# Editing a minibinder against the toxin RelE

An arginine on a strand of the bacterial addiction module toxin RelE marked the binding site, offering a positive charge near a patch of aromatic and aliphatic side chains. A 67-residue minibinder met this surface with its first and third helices.

Target sequence: MTSVPLWELRISKVVEKSVRRAPRPDRERLLHALDDMRQNPFTGDVARLKGEPSTFRRRVGDWRVLFDVYVSHRIVEVVAIVRRTTTTHRHR

Starting binder: MNELAELLIAALENSDDPELRRFGREMAKKKIRLTEEQFDRLLELVQQGNKAALDKRLEAIAREQQQ

This is the structural model for those sequences.
Amino acid sequence: MTSVPLWELRISKVVEKSVRRAPRPDRERLLHALDDMRQNPFTGDVARLKGEPSTFRRRVGDWRVLFDVYVSHRIVEVVAIVRRTTTTHRHR
Amino acid sequence: MNELAELLIAALENSDDPELRRFGREMAKKKIRLTEEQFDRLLELVQQGNKAALDKRLEAIAREQQQ
């Protein structure tokens, strides 16, 4: 009955709603990513937000998951989930 | 030890790779501190799996902080 040491994933109702509203393929990828974050928040396409010591961004397809990491409490708090759908206009 | 060092230690100790976990334990023992630039580069090396470069950079940082 040994448990795996998991991170406590905190998601507000606003963020949870954003996940539910995503198109089904995107929603499934987002849910998988959130489950991965419970195991290890630093796997995947993760980078620290410049100027923010403990805030990170995870890219999941066209989406970005913004989250804070609280090491001493082993908590991952999802701050926002946003879709990047305008990148086709970028030059460079 | 600062918040950035704690974050990198967490990233290392949560790895599937026992050698990366060892690096995390060594960082904690040596009470290493990191600047933002050092953290960003080290995290990049962790995600690339470049253990040789990671080891070398951690050793250099630890040496500087023992002066």
């Amino acid at each position: 009955m040994t448990s795996v040491p998991l991170w406590e994933l905190r998601i507000s109702k606003v963020v949870e709603k954003s996940v539910r509203r995503a198109p089904r393929p995107d929603r499934e990828r987002l849910l998988h990513a959130l489950d991965d974050m419970r195991q290890n928040p630093f796997t995947g396409d993760v980078a620290r937000l410049k100027g923010e010591p403990s805030t990170f961004r995870r890219r999941v397809g066209d989406w970005r998951v913004l989250f804070d990491v609280y090491v001493s409490h082993r908590i991952v708090e999802v701050v926002a989930i946003v879709r990047r759908t305008t990148t086709t206009h970028r030059h460079r | 030890m600062n918040e950035l060092a704690e974050l990198l230690i967490a990233a290392l100790e949560n790895s599937d790779d026992p050698e990366l976990r060892r690096f995390g334990r060594e960082m904690a023992k040596k009470k290493i501190r990191l600047t933002e630039e050092q953290f960003d580069r080290l995290l990049e090396l962790v995600q690339q799996g470049n253990k040789a470069a990671l080891d070398k950079r951690l050793e250099a940082i630890a040496r500087e902080q023992q002066q």

All structures and binding effects here were predicted, not observed experimentally. Each mutant was made from, and compared with, the best design so far, called the template. Edits always refer to the binder.

## 1. Leu7Asp and Glu36His

Predicted affinity after Leu7Asp and Glu36His stood far below the template's. In helix 1, Leu7 had packed against the target's Ser54, Phe56, Val69 and Val71; in helix 3, Glu36 had formed a salt bridge with target Arg48. The mutant had no reliable placement, and either change could have been responsible.

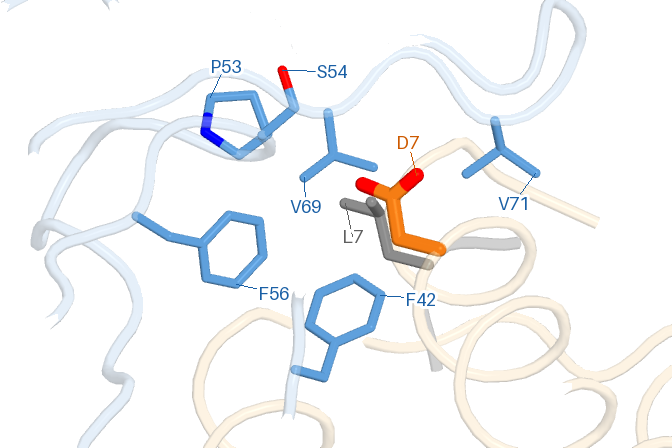
Leu7Asp overlaid on the template's pose near target Ser54, Phe56 and Val71, with the old side chain gray, the new orange and target residues blue. The close-ups each come from a single predicted structure, whose polar contacts are dashed; the text goes by what most predictions agree on, which may be fewer bonds.

## 2. Gln47Asn

Carrying Gln47Asn, the binder was predicted to bind far worse. From helix 3, Gln47 had hydrogen-bonded to the target backbone at Phe42 and Val46. Asparagine keeps the amide but is one methylene shorter, and probably could not reach.

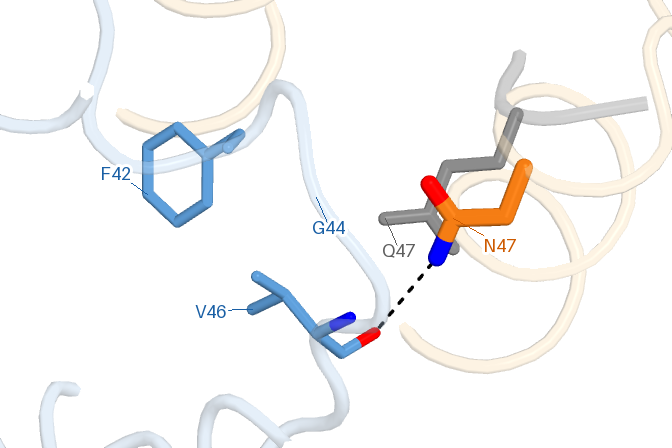
Gln47Asn beside target Phe42, Gly44 and Val46.

## 3. Leu4Val, Glu6Pro and Glu36Arg

Leu4Val, Glu6Pro and Glu36Arg rendered the binder much less potent in the prediction. Leu4 had rested on target Pro53, while Glu6 only grazed target Val71. Proline may have disturbed helix 1, and the new arginine may have repelled target Arg48, but their effects were inseparable.

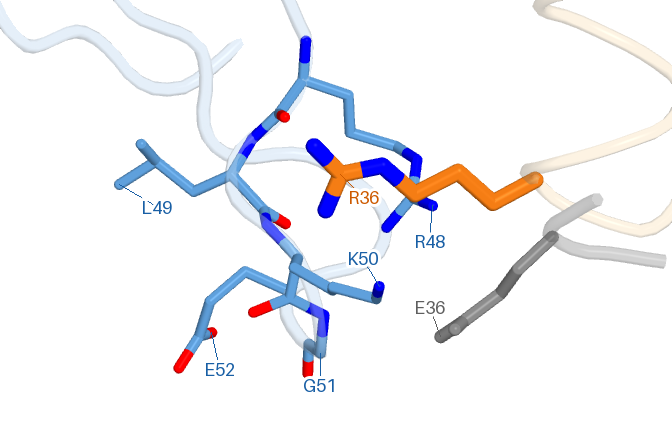
Glu36Arg overlaid on the template's pose near target Arg48 and Glu52.

## 4. Leu7Gln

Next to the template, the Leu7Gln mutant was predicted to bind worse. Its position on the target was uncertain. Glutamine presumably gave up leucine's packing against the target's Phe56, Val69 and Val71 without finding compensating hydrogen bonds.

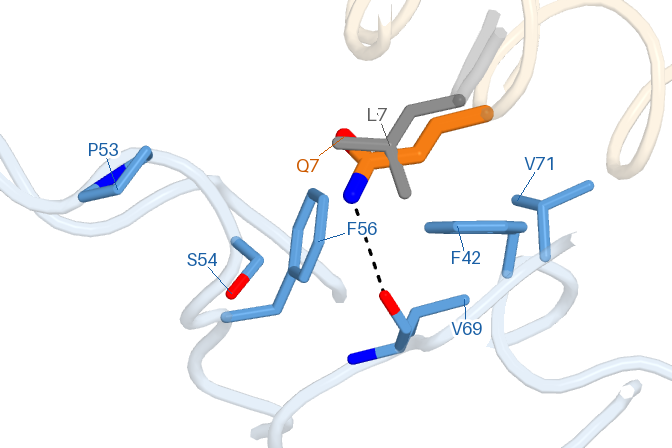
Leu7Gln beside target Ser54, Phe56, Val69 and Val71.

## 5. Ala11Asn and Asn14Asp

Computed affinity after Ala11Asn and Asn14Asp fell below the template's. In helix 1, Ala11 had sat against target Phe42, and Asn14 had hydrogen-bonded to the target's Trp7, Arg74 and Asn40 backbone. A larger residue 11 may have crowded the ring, or the charged residue 14 may have upset that network.

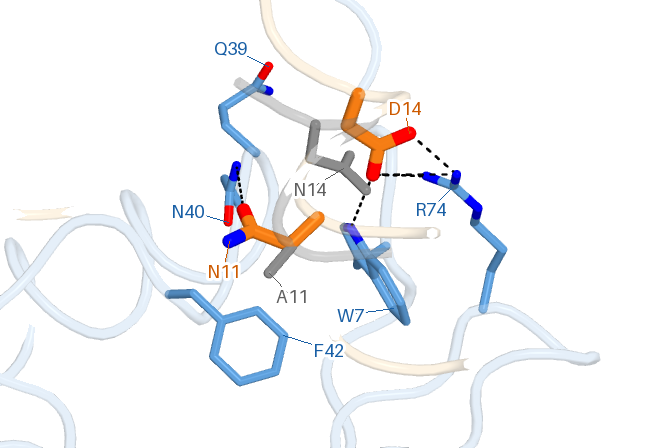
Asn14Asp and Ala11Asn beside target Trp7, Asn40, Phe42 and Arg74.

## 6. Gln47Trp

With Gln47Trp, the binder was expected to bind far worse. A rigid indole cannot both donate and accept hydrogen bonds as an amide does. Together with mutant 2, this suggested that the target backbone at Phe42 and Val46 called for both glutamine's reach and its chemistry.

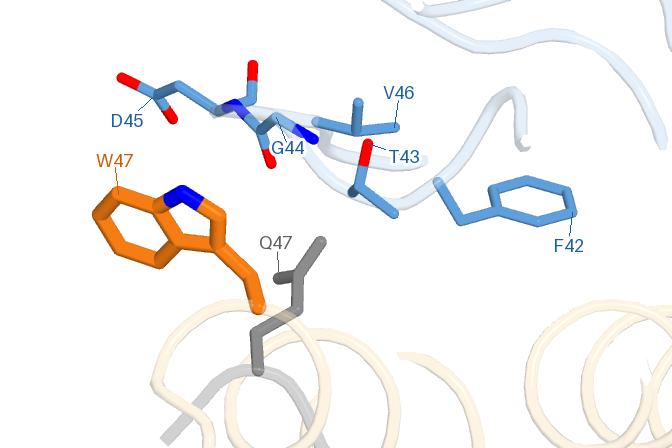
Gln47Trp beside target residues Phe42 through Val46.

## 7. Glu3Ile and Asp16Asn

Glu3Ile and Asp16Asn raised the binder's predicted potency. Early in helix 1, residue 3 exchanged a hydrogen bond to target Ser54 for a light touch on target Pro53. Loop residue 16, previously without a steady partner, brushed target Thr2. Such faint contacts did not explain the gain. Both edits entered the template.

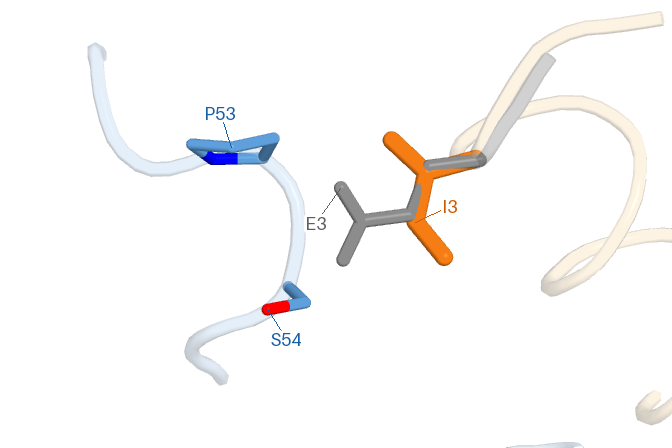
Glu3Ile beside target Pro53 and Ser54.

## 8. Glu36Lys

Relative to the new template, the Glu36Lys mutant was predicted to bind far worse. Glu36 had both packed against target Arg48 and paired with its charge. Lysine could not form that salt bridge, and this lone edit gave the clearest evidence that an acid was favored here.

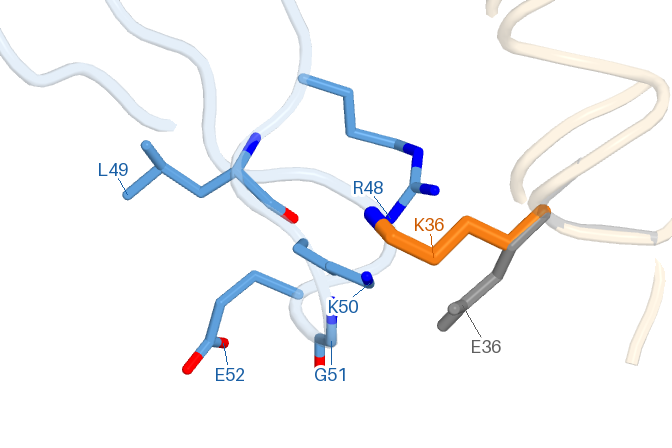
Glu36Lys overlaid on the template's pose near target Arg48 and Lys50.

## 9. Asn14Ser, Leu43Lys and Gln47Ser

Modelled affinity after Asn14Ser, Leu43Lys and Gln47Ser lay far below the template's. Asn14 had bonded to the target's Trp7, Asn40 and Arg74, and Leu43, in helix 3, had skimmed target Val46 and Phe56. Gln47 had held the target backbone at Phe42, Gly44 and Val46. Its shortening was a likely cause, given mutant 2, though not an isolated one.

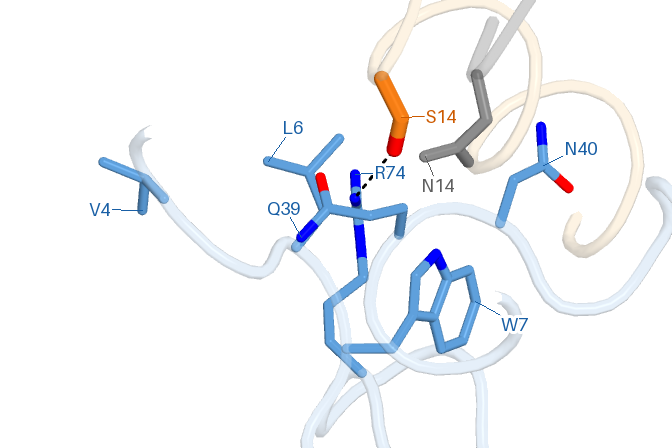
Asn14Ser beside target Val4, Trp7, Asn40 and Arg74.

## 10. Leu7Asn

Carrying Leu7Asn, the binder was predicted to bind far better. Leucine's packing gave way to hydrogen bonds with the target's Pro53 backbone and Ser54. The short amide apparently fitted this loop in a way that the longer glutamine had not, although mutant 4 was built on an earlier template. The edit was carried forward.

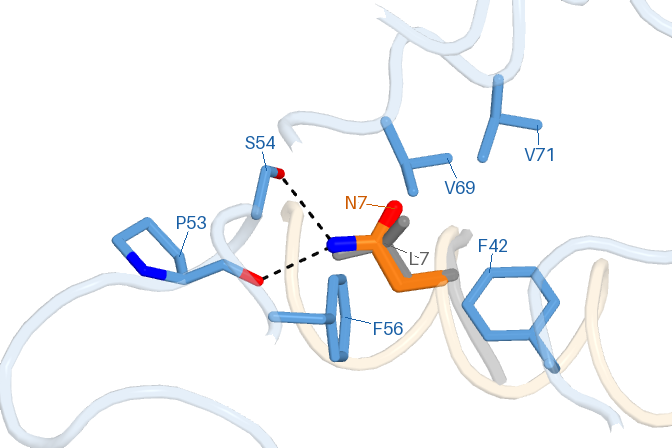
Leu7Asn beside target Pro53, Ser54, Phe56 and Val71.

## 11. Leu4Glu, Glu36Phe and Leu43Phe

Leu4Glu, Glu36Phe and Leu43Phe left the binder far less potent by prediction, with no dependable pose. Leu4 had leaned on target Pro53, and Leu43 had lain near target Val46 and Phe56. Phenylalanine at 36 could not preserve the salt bridge to target Arg48, though the added charge at 4 or bulk at 43 may also have hurt.

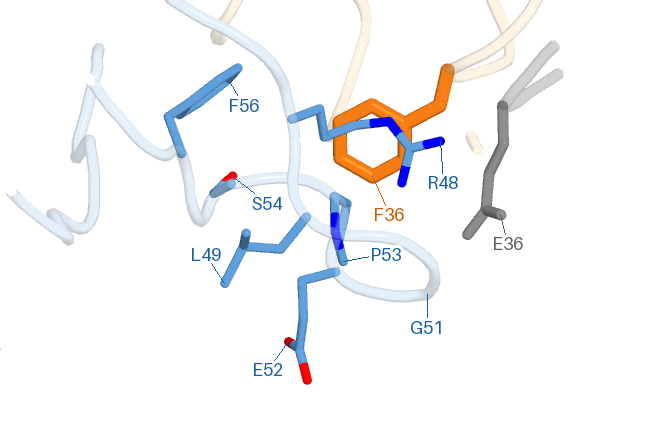
Glu36Phe overlaid on the template's pose near target Arg48 and Phe56.

## 12. Ala10Ser, Glu36Lys and Phe39Asp

Beside the template, the mutant with Ala10Ser, Glu36Lys and Phe39Asp was expected to bind far worse. Ala10 in helix 1 had touched target Phe42 and Val71, and Phe39 in helix 3 had lain against target Arg48 and Phe56. Since Glu36Lys alone had been very costly, little could be learned about the other edits.

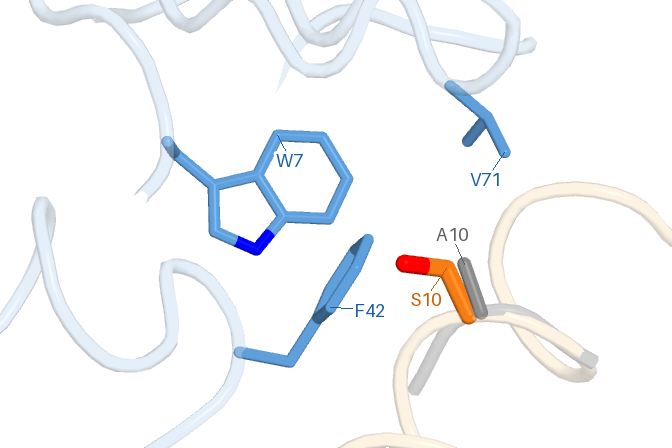
Ala10Ser overlaid on the template's pose near target Trp7, Phe42 and Val71.

## 13. Ile3Val, Ala11Ile and Asp40Asn

Predicted affinity after Ile3Val, Ala11Ile and Asp40Asn dropped far below the template's. Ile3 had by now settled against target Pro53, and valine offered less surface. Isoleucine may have been too large beside target Phe42, while neutralizing Asp40 in helix 3 removed its salt bridge to target Arg48. No single cause could be assigned.

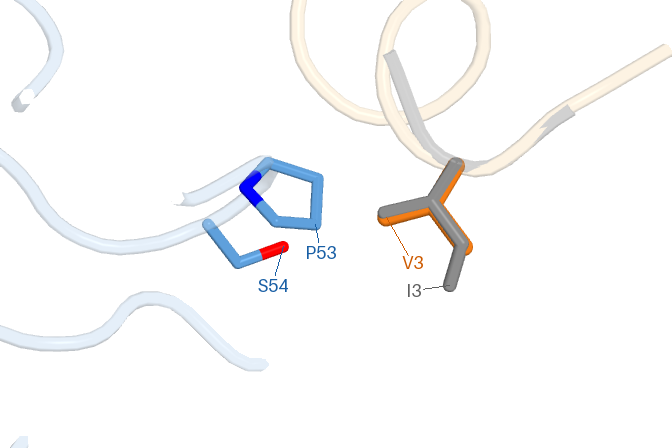
Ile3Val overlaid on the template's pose near target Pro53 and Ser54.

## 14. Glu13Ser, Asn14Ser and Arg21Gln

Bearing Glu13Ser, Asn14Ser and Arg21Gln, the binder was predicted to bind better, and became the template. Ser14 kept the hydrogen bonds to target Trp7 and Arg74, lost the packing on Trp7, and rested against target Asn40 instead of bonding to its backbone. Ser13 newly grazed target Val4 and Arg74, and Gln21, in helix 2, brushed target Thr2 and Val4. The binder's Leu43 also came to rest on target Phe42.

No edit could claim the gain alone, but serine was evidently tolerated at 14, suggesting that mutant 9 had suffered from its other changes.

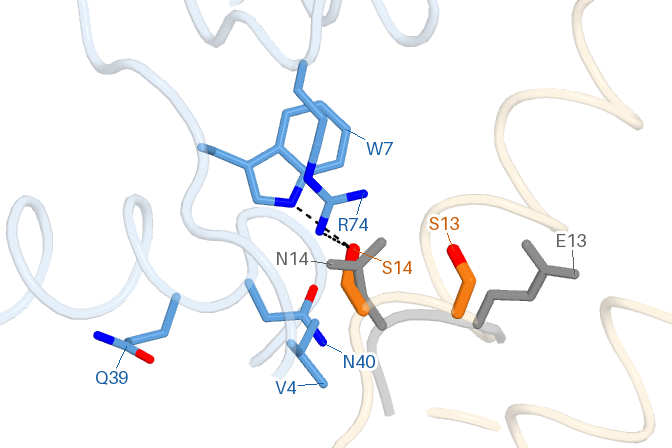
Asn14Ser and Glu13Ser beside target Val4, Trp7, Asn40 and Arg74.

## 15. Asn7Arg, Ala10Asn and Phe39Tyr

Asn7Arg, Ala10Asn and Phe39Tyr sharply reduced computed potency. Long, charged arginine was unlikely to reproduce Asn7's bonds to target Pro53 and Ser54. The other edits added polar groups where Ala10 had met target Trp7 and Val71, and where Phe39 had met target Arg48 and Phe56. Any of them may have contributed.

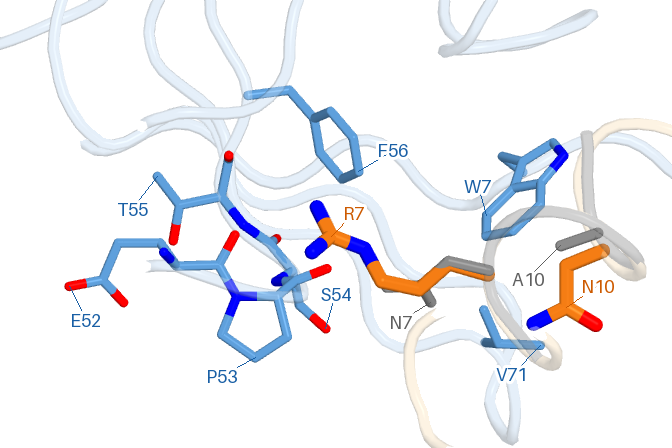
Asn7Arg and Ala10Asn overlaid on the template's pose near target Trp7, Pro53, Ser54 and Val71.

## 16. Glu36Gln, Phe39Gln and Leu43Phe

Compared with the template, the mutant with Glu36Gln, Phe39Gln and Leu43Phe was predicted to bind far worse. It lacked both an acid and an aromatic ring that had engaged target Arg48, and had more bulk where Leu43 had met target Phe42. The result fitted a need for charge at 36 without proving it.

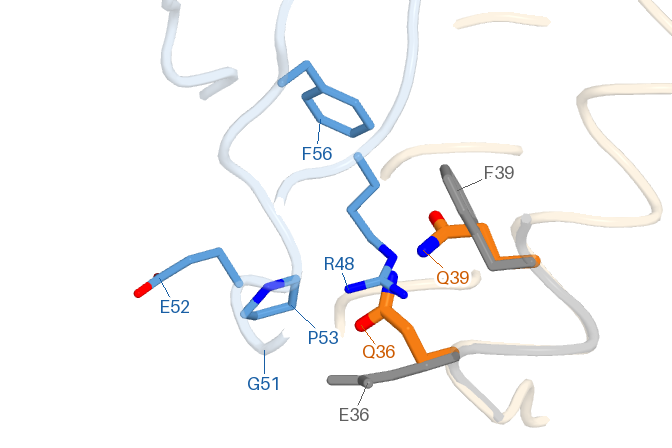
Glu36Gln and Phe39Gln overlaid on the template's pose near target Arg48 and Phe56.

## The resulting design

Mutant 14 was the best overall, combining Glu3Ile, Leu7Asn, Glu13Ser, Asn14Ser, Asp16Asn and Arg21Gln. It had a confidently modelled interface and was predicted to bind far better than the starting binder.

Final binder: MNILAENLIAALSSSNDPELQRFGREMAKKKIRLTEEQFDRLLELVQQGNKAALDKRLEAIAREQQQ

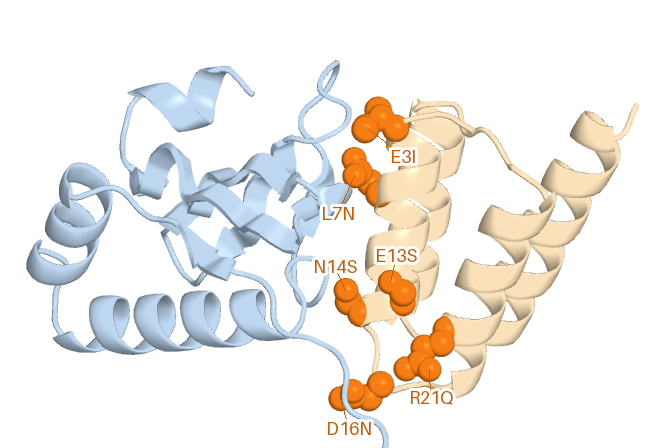
The final complex, with the target pale blue, the binder pale orange and side chains differing from the start as orange spheres.

## What RelE asked of a binder

On helix 3, the predictions favored Glu36 and Asp40 around target Arg48, with Phe39 against that arginine and target Phe56. They also favored the long amide of Gln47 at the target backbone of Phe42, Gly44 and Val46. Single edits supported positions 36 and 47; the case for 39 and 40 rested on contacts and combined edits.

On helix 1, they favored a short amide at 7 for the target's Pro53 and Ser54, and a small hydrogen-bonding residue at 14 for its Trp7 and Arg74. Nonpolar side chains completed the interface: Ile3 and Leu4 on target Pro53, Ala10 on target Trp7 and Val71, and Ala11 and helix 3's Leu43 on target Phe42.

The predictions argued most clearly against a positive charge at 36, a shorter or bulkier residue at 47, and glutamine at 7. Enlarging either alanine or replacing Leu43 also accompanied losses, though only alongside other edits.